Designing a minibinder against a polyketide cyclase

This site on a polyketide cyclase poses a problem of mixed chemistry. Its strands present aromatic and aliphatic side chains, while the bordering loops carry charges and exposed backbone groups. A binder has to cover the greasy surface while compensating any polar groups it takes away from water.

Target sequence: MLNRRSLITNSTAAAFGALAMTAVASGTAEATPYPLGGHQPLPDPAVTPVPNPPYPKNLTATERRHLQTFDDLDFQIFSNAEWSRLGESHARTIRVHWPDGHYTDGIDKHLDDLKAMFVWAPDTHIHSHPFRIAKNELTAVTGVMQGTFSRPMPDGKGGFIQPTGKKYSISMCTVGIWNRQGTMDEEFLFWDNLTFNQQLGLA

Starting binder, 76 residues in three helices: MRKDFFEKQFKLFEEFIEEFKKEGKSERDKYKAAVVFILYQLYKQQAKEGDSDGFVIDVIEFISILFEFIDKFDKK

Co-folded model of the target and the binder:
């Protein structure tokens, strides 16, 4: 049973990683030039669905458009499985980084991965973005993904994990890198997989 | 524990940017490369602690600080 992620090779991010690893290898000392604790604590997005607050002030038109496109992706396209519209937010060459650290290249592969999630949790949806920030070509958006483990989940070994019937509600963060066509070239998904598996009844 | 990790990543971001200043790349390319490098480090060090709410809050707070820091590379 071969792990598909072991076949991933060559990427621009990997080349940057090699260069940065040379610089990082020289610096392991703990230093804190910037106070991380100087920001107000963010609200807790996973306990209760929160309203979608107003966008940040002082966004450029382009930054605002990126956040609007990402909202439409999550609230409408993803949540209603409108897969023919995925290209409105994703470049054909999109690189998607998943919470376990693997990545995939190409919108077609990403579409297949999204559809696969709806096989075992067809009611998966995102209706809340409690924090939405943008700077230049970057976005960072928190969300709450909800659904039910209601159908058999492929186990990757030719078998299935039987549904637990458990509902899940998982806090996540998405970082996007946008291009001049108004789509993402690169997307980074963050959530805690132990939390997710516990909610699904798998851990 | 996660707070110590994020503080270390911010230090590495700063060092990465300073090193790239010596290579003559554009300021935009440098900060983008540093952001991508830091995002990869988040995956390498991500703990499975059973607290997605806390993790997500730490991630968005860290990214907020990075966005404020990027203003040093936007023109005056």
């Amino acid at each position: 049973m071969l792990n598909r992620r072991s076949l991933i090779t060559n990427s621009t991010a990997a080349a940057f990683g090699a260069l940065a690893m040379t610089a990082v290898a020289s610096g392991t000392a703990e230093a804190t030039p910037y106070p991380l604790g100087g920001h107000q604590p963010l609200p807790d997005p996973a306990v209760t669905p929160v309203p979608n607050p107003p966008y940040p002030k002082n966004l450029t038109a382009t930054e605002r458009r990126h956040l609007q496109t990402f909202d439409d992706l999550d609230f409408q396209i993803f949540s209603n499985a409108e897969w023919s519209r995925l290209g409105e937010s994703h470049a054909r060459t999109i690189r998607v980084h998943w919470p376990d650290g693997h990545y995939t290249d190409g919108i077609d592969k990403h579409l297949d991965d999204l559809k696969a999630m709806f096989v075992w949790a067809p009611d998966t949806h995102i209706h809340s973005h409690p924090f939405r920030i943008a700077k230049n070509e970057l976005t960072a958006v928190t969300g709450v993904m909800q659904g039910t483990f209601s159908r058999p989940m492929p186990d990757g070994k030719g078998g299935f994990i039987q549904p637990t019937g458990k509902k899940y509600s998982i806090s996540m963060c998405t970082v996007g890198i946008w291009n001049r066509q108004g789509t993402m070239d690169e997307e980074f998904l963050f959530w805690d997989n132990l939390t997710f598996n516990q909610q699904l009844g798998l851990a | 524990m996660r707070k110590d990790f994020f503080e270390k990543q911010f230090k590495l971001f700063e060092e990465f940017i300073e090193e790239f200043k010596k290579e003559g790349k554009s300021e935009r390319d440098k900060y983008k490369a540093a952001v991508v490098f830091i995002l990869y480090q988040l995956y390498k060090q991500q703990a499975k602690e059973g607290d997605s709410d806390g993790f997500v809050i730490d991630v968005i707070e860290f990214i907020s600080i990075l966005f404020e820091f990027i203003d040093k590379f936007d023109k005056k």

All structures and binding outcomes here are computed, and none is confirmed by measurement. Each mutant is built on the best design so far and compared with it, and every change is in the binder.

The first mutant carries F10V, E14A and D71Q, and as a result a great deal of predicted affinity is lost. Beforehand, binder Asp71 on helix 3 forms a salt bridge with target Lys135, and binder Phe10 on helix 1 grazes target Tyr34. The mutant cannot be placed reliably on the target. Losing the charge pair or weakening the binder's own packing could be responsible. The starting design stays.

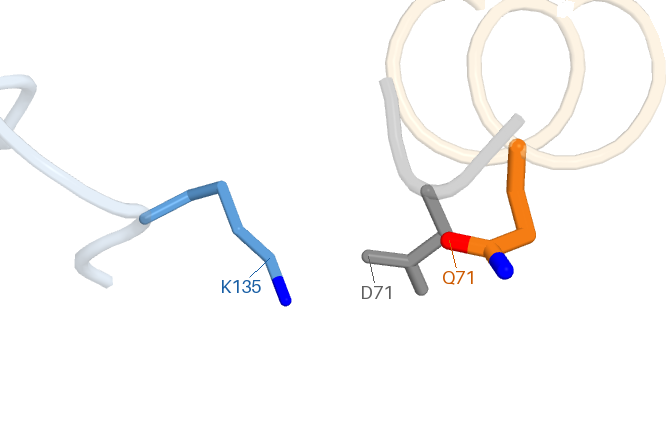
D71Q beside target Lys135, with the mutant laid onto the earlier pose, the old side chain gray, the new one orange and the target residue blue. Throughout, dashed lines are the polar contacts of just the one model drawn; the text counts only contacts that most of the models share.

Once Y40K, Y43Q and K72E are introduced, the design becomes a tighter binder in the prediction. On helix 2, binder Tyr43 hydrogen bonds to the backbone of target His97 and Leu189. Its replacement, glutamine, keeps those partners and adds the backbone of target Trp98, perhaps because a flexible amide can both donate and accept hydrogen bonds here. Binder position 40 moves from target His97 to Phe188, and position 72 stays off the interface. The credit cannot be divided, and all three changes carry forward.

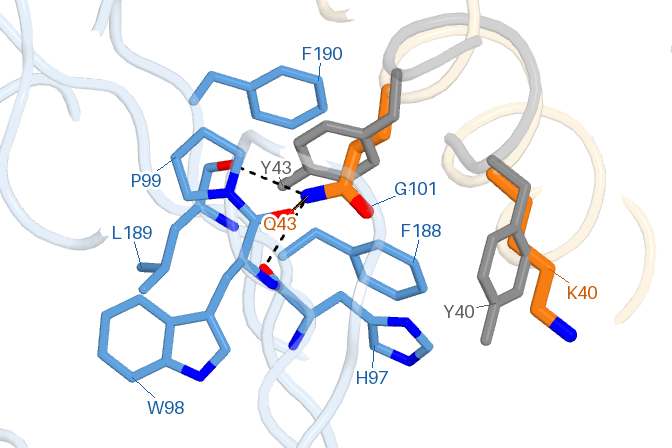
Y43Q and Y40K among target His97, Trp98, Phe188, Leu189 and Phe190.

With K40T, S52R and I65Y, modelled engagement with the target likely remains steady. Binder Tyr65 on helix 3 keeps the isoleucine's contact with target Tyr34 and adds Pro35, but binder Thr40 only brushes target Phe188. Loop position 52 remains at the fringe. Small gains and losses may cancel, and the changes are set aside.

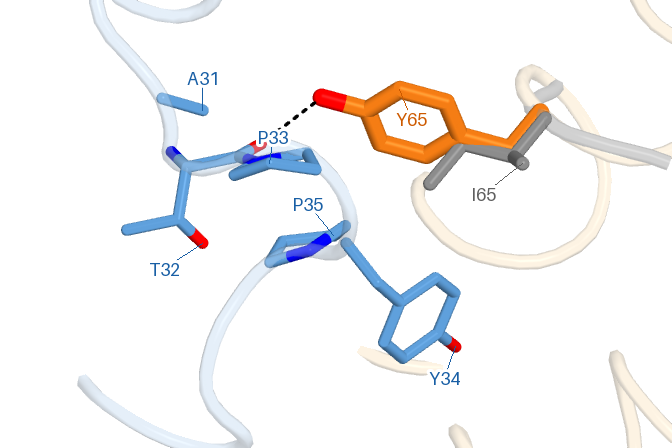
I65Y beside target Pro33, Tyr34 and Pro35.

My reading of the prediction is that Q46P, S52N and D71E leave binding about unchanged. Proline removes binder Gln46's hydrogen bond to the backbone of target Trp191, while binder Asn52 gains bonds to the backbone of target Ser171 and Asp192, possibly in compensation. Binder Glu71 preserves the negative charge and the salt bridge with target Lys135. Nothing carries forward.

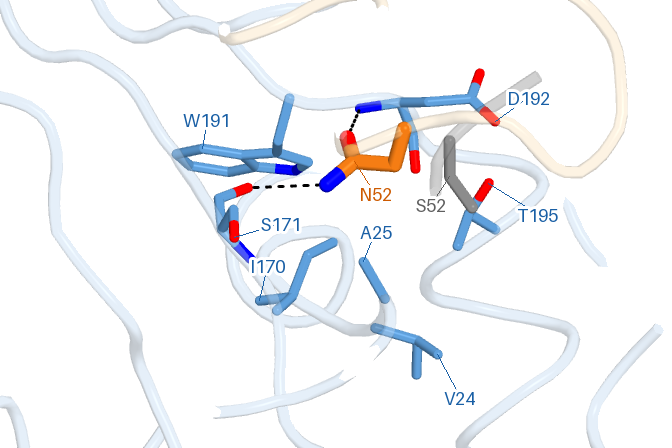
S52N with target Ile170, Ser171, Asp192 and Thr195.

The E14K, I17Y and D74E mutant is a keeper, predicted to bind the target better. On helix 1, binder position 14 still has no lasting target contact, and Tyr17 only just reaches target Asn136, which binder position 74 skims before and after. The pose shifts, but these contacts do not explain the gain. This becomes the best design so far.

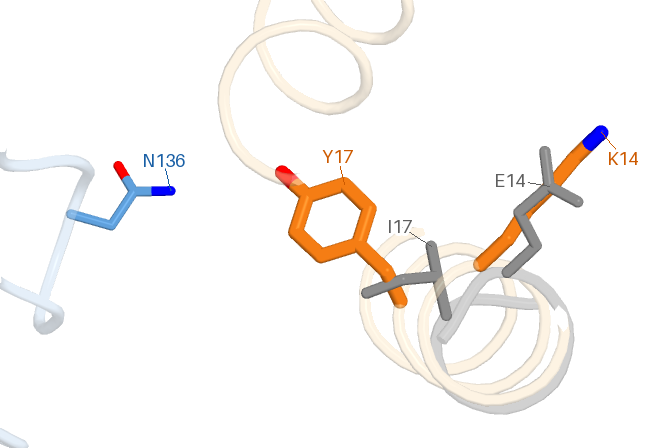
E14K and I17Y with target Asn136, the old binder laid onto the new pose.

As a result of V36H, L39N and E61A, predicted affinity is lost. Binder Leu39 on helix 2 lies against target Val175 and Phe188. In the mutant's different pose, asparagine sits against target Phe188 and Phe190, where burying an amide probably costs more than it returns. Binder His36 gains a hydrogen bond to target Glu186, and binder Ala61 meets target Phe16, but the mutant is dropped.

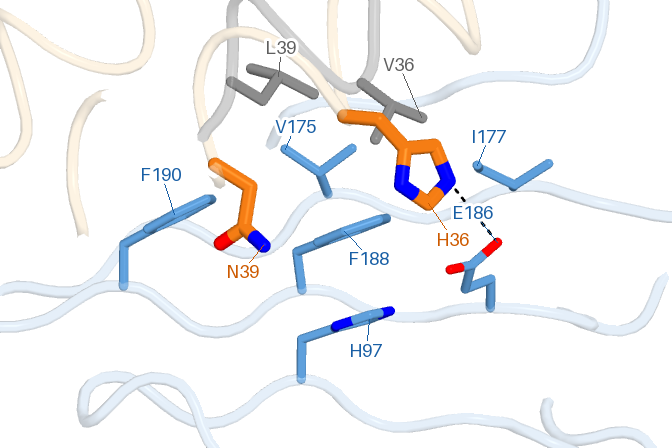
L39N and V36H with target Val175, Glu186, Phe188 and Phe190.

Once K40V and D58T are introduced, the binder is expected to become much weaker. Binder Val40 rests on target Phe188, which the lysine only grazes, and position 58 loses a faint contact with target Gly27. Elsewhere, binder Val56 and Ile63 come away from target Phe190 and Ile133, respectively. Similarly shaped threonine is tolerated at position 40 in an earlier mutant, so D58T may contribute by disturbing helix 3. Neither change is kept.

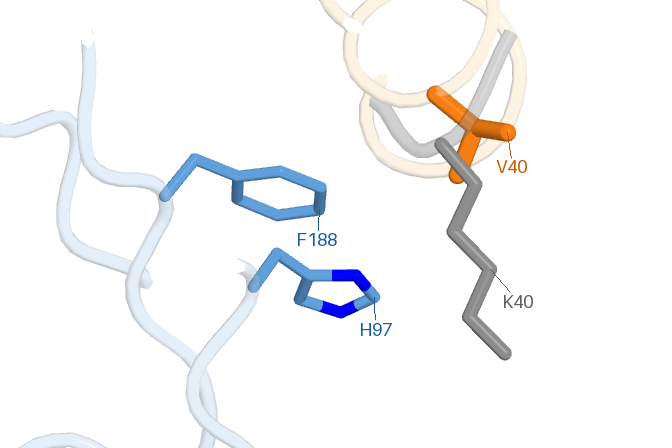
K40V next to target His97 and Phe188.

The Q43D and Q46K mutant's modelled engagement likely fades sharply. Binder Asp43 loses the glutamine's hydrogen bonds to the backbone of target His97, Trp98 and Leu189. Aspartate is shorter, charged and unable to donate a hydrogen bond, which plausibly makes it a poor fit. Binder Lys46 leaves target Phe190 for the backbone of Pro99. Both changes are discarded.

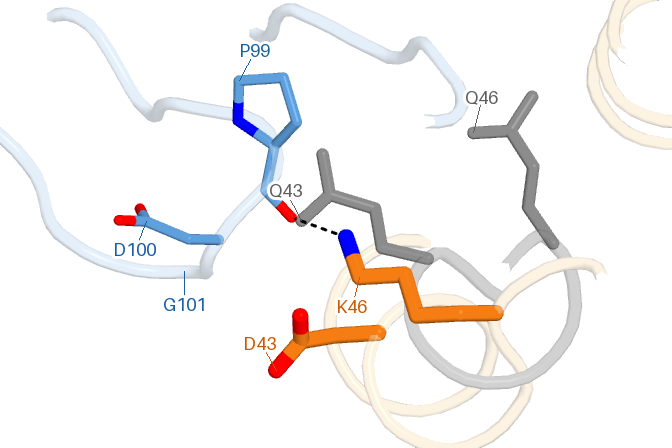
Q43D and Q46K near target Pro99, Asp100 and Gly101, the old binder laid onto the new pose.

Going by the prediction, A47I and E61Q strengthen binding. Binder Ala47 on helix 2 has no stable partner, whereas isoleucine reaches target Asp100 and lies against it. Binder position 61 holds no persistent contact as either residue. Added surface coverage may help, as may removing a negative charge, and the two effects are not separated. Both changes enter the best design so far.

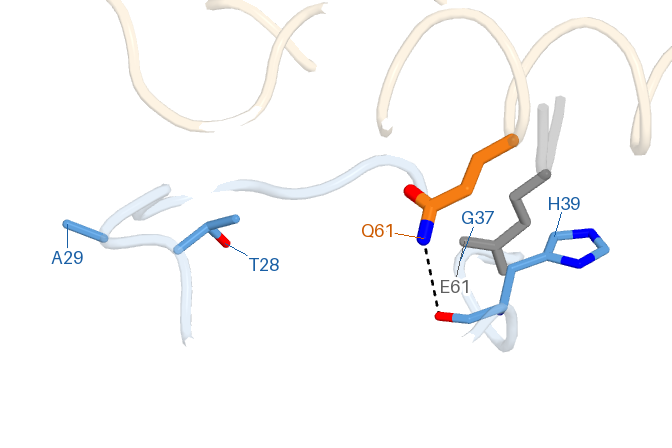
E61Q with target Thr28, Ala29, Gly37 and His39.

The Q43F, K48G and E49L mutant is one to drop, with far worse predicted binding. Binder Phe43 touches target His97, Trp98, Pro99, Phe188 and Phe190, but its ring cannot replace the glutamine's hydrogen bonds. This suggests that packing alone is insufficient here. Glycine at binder position 48 may also loosen helix 2, although the backbone of neighboring Leu49 gains a bond to target Asp192.

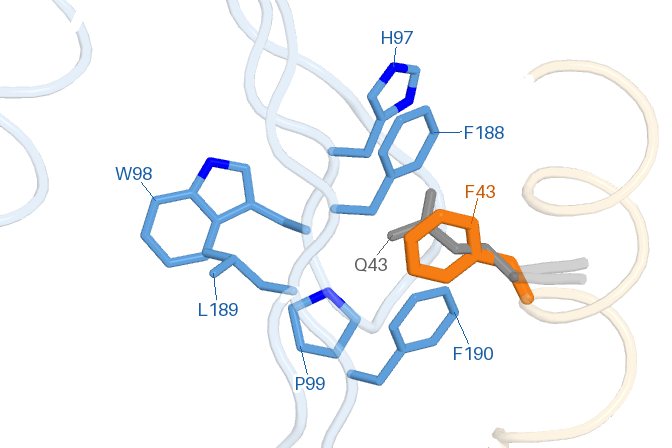
Q43F among target His97, Trp98, Pro99, Phe188 and Phe190.

As a result of R2Y, Q43S and K48R, computed affinity falls steeply. Binder Ser43 retains the bond to the backbone of target Trp98 but loses His97 and Leu189, presumably being too short to span them. Binder Tyr2 newly bonds to target Asp192, and binder Arg48 meets target Asn193 and Leu194, while binder Gln46 and Ile47 lose their previous contacts. The mutant is rejected.

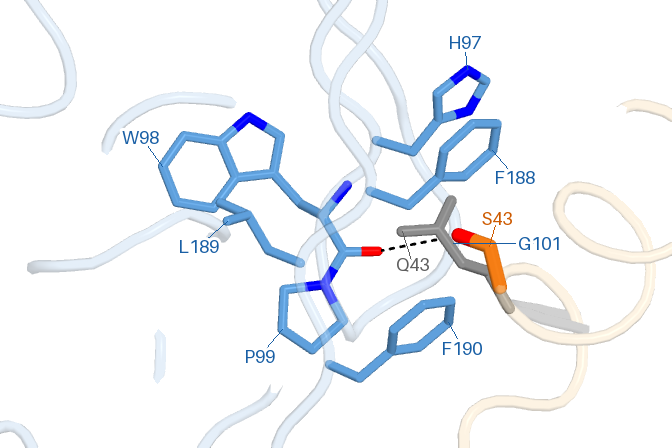
Q43S with target His97, Trp98 and Leu189.

Once D51T and D53Q are introduced, the design becomes a weaker binder in the model. In the loop between helices 2 and 3, binder position 51 gives up its packing against target Leu194. Binder Gln53 gains hydrogen bonds to target Asp44 and the backbone of Ser171. The contacts do not readily account for the decline, and both aspartates stay.

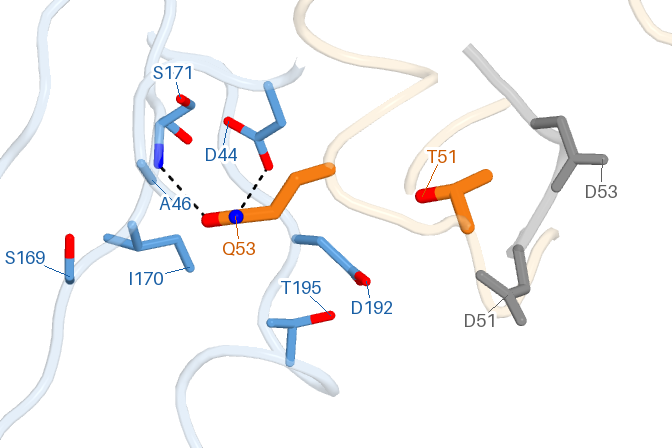
D51T and D53Q with target Asp44, Ser171, Asp192 and Thr195.

The I47Q and E68L mutant's predicted engagement likely holds level. Binder Gln47 still lies against target Asp100 and adds a hydrogen bond to its backbone, so reach may matter more than hydrophobicity at this position. Binder position 68 loses only a glancing contact with target Leu36. The best design so far stands.

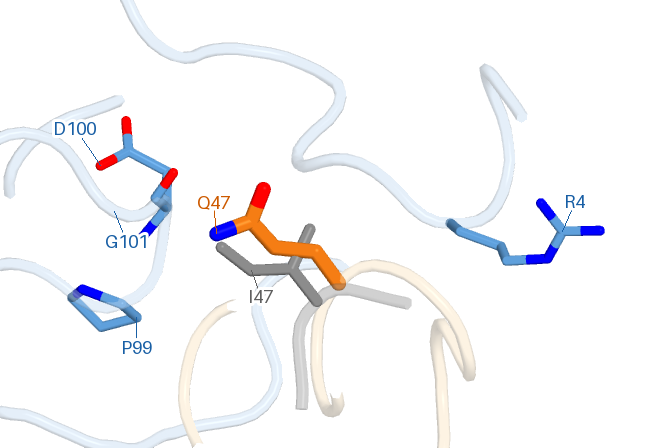
I47Q beside target Pro99, Asp100 and Gly101.

My expectation from the model is that R2V, Q46R and I63T weaken binding greatly. Binder Ile63 on helix 3 covers target Ile133 and Ala140, while the smaller, polar threonine keeps only Ala140. Binder Arg46 loses the bond to the backbone of target Trp191, and position 2 remains unengaged. That bond is also lost in the neutral Q46P mutant, so poorer hydrophobic packing or the arginine itself seems a likelier cause. None is retained.

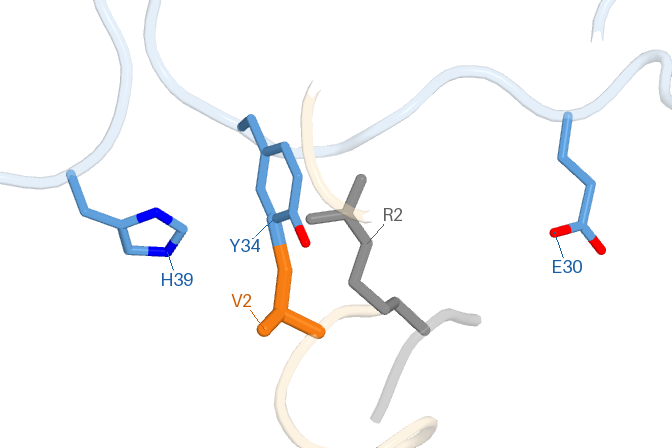
R2V with target Glu30, Tyr34 and His39.

The K40R, E49D and I65V mutant brings no real gain or loss in predicted binding. Binder Arg40 settles against target His97 and Phe188 but approaches target Arg95, so repulsion may offset the closer packing. Binder Val65 loses target Tyr34, and position 49 stays clear of the interface. These changes are left behind.

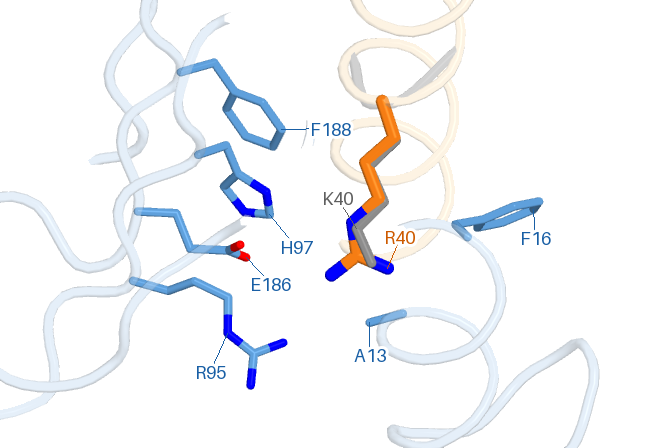
K40R near target Arg95, His97 and Phe188, the old binder laid onto the new pose.

As a result of G50D, V59L and I60V, modelled affinity drops. Binder Leu59 keeps the valine's contact with target Phe190, but shortening binder Ile60 gives up target Ile133 and Ala140 while adding Cys173. Binder Ile63 also loses target Ile133, suggesting that helix 3 fits the strands less well. Binder Asp50 finds no partner and may constrain its loop. The mutant is not adopted.

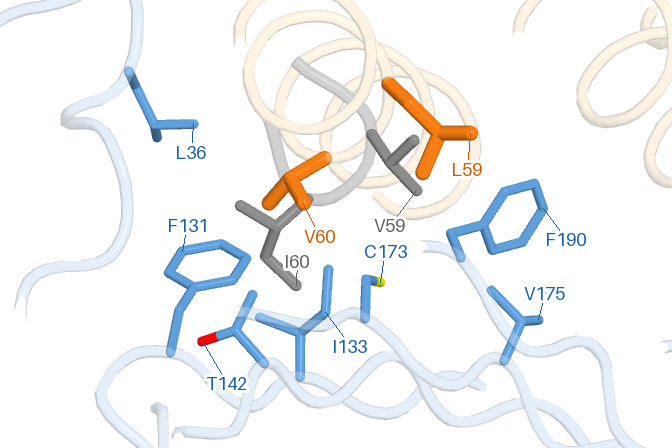
I60V and V59L with target Phe131, Ile133, Thr142, Cys173 and Phe190.

Once K32Y and I47N are introduced, the binder is predicted to become far weaker. On helix 2, binder Tyr32 gains packing with target Ile177 and a hydrogen bond to Glu186. However, binder Asn47 loses target Asp100, consistent with a need for reach or bulk, and binder Ile63 and Ile70 separate from target Ile133 and Lys135. Either change could drive this shift, and neither is kept.

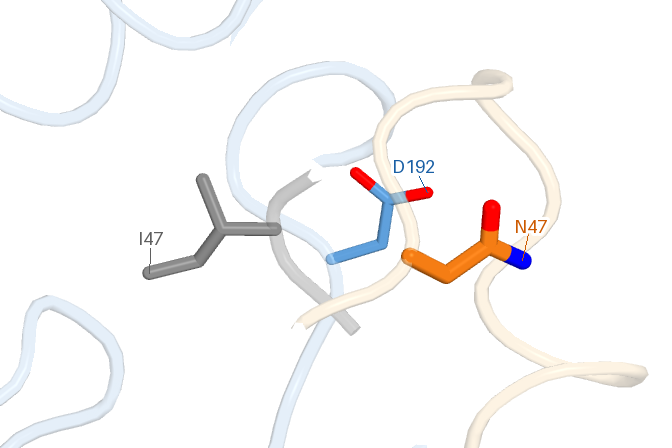
I47N with target Asp192, the old binder laid onto the new pose.

The overall best design carries E14K, I17Y, Y40K, Y43Q, A47I, E61Q, K72E and D74E. It is predicted to bind far better than the start, with a confidently modelled interface.

Final sequence: MRKDFFEKQFKLFKEFYEEFKKEGKSERDKYKAAVVFILKQLQKQQIKEGDSDGFVIDVIQFISILFEFIDEFEKK

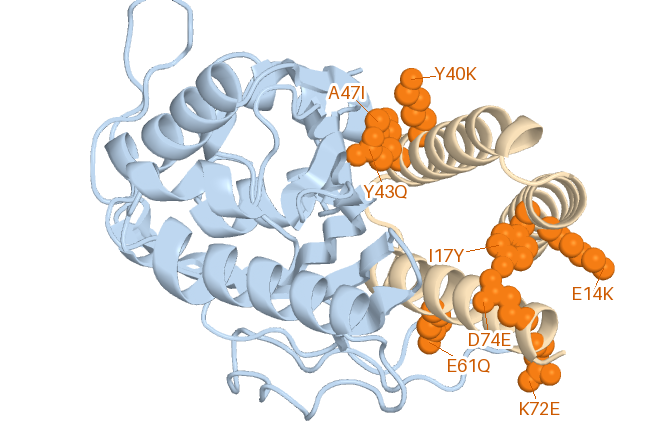
The whole final complex, with the target pale blue, the binder pale orange and side chains that differ from the start as orange spheres.

Against this target, the predictions favor a hydrophobic face built from helices 2 and 3. Binder Leu39 covers target Val175 and Phe188, binder Leu42, Val56 and Val59 gather around target Phe190, and binder Ile60, Ile63 and Phe67 cover the patch around target Ile133. Beside that face, they favor glutamine at binder position 43 to bond with the backbone of target His97, Trp98 and Leu189, isoleucine or glutamine at position 47 to reach target Asp100, and an acidic residue at position 71 to pair with target Lys135. Binder positions 52 and 65 appear more forgiving.

Because every mutant combines changes, these preferences are inferences. The predictions argue against aspartate, serine or phenylalanine at binder position 43, a positive charge at 46, and smaller or more polar side chains at 39, 60 and 63. They favor preserving the central packing and backbone hydrogen bonds over trading them for extra contacts at the rim.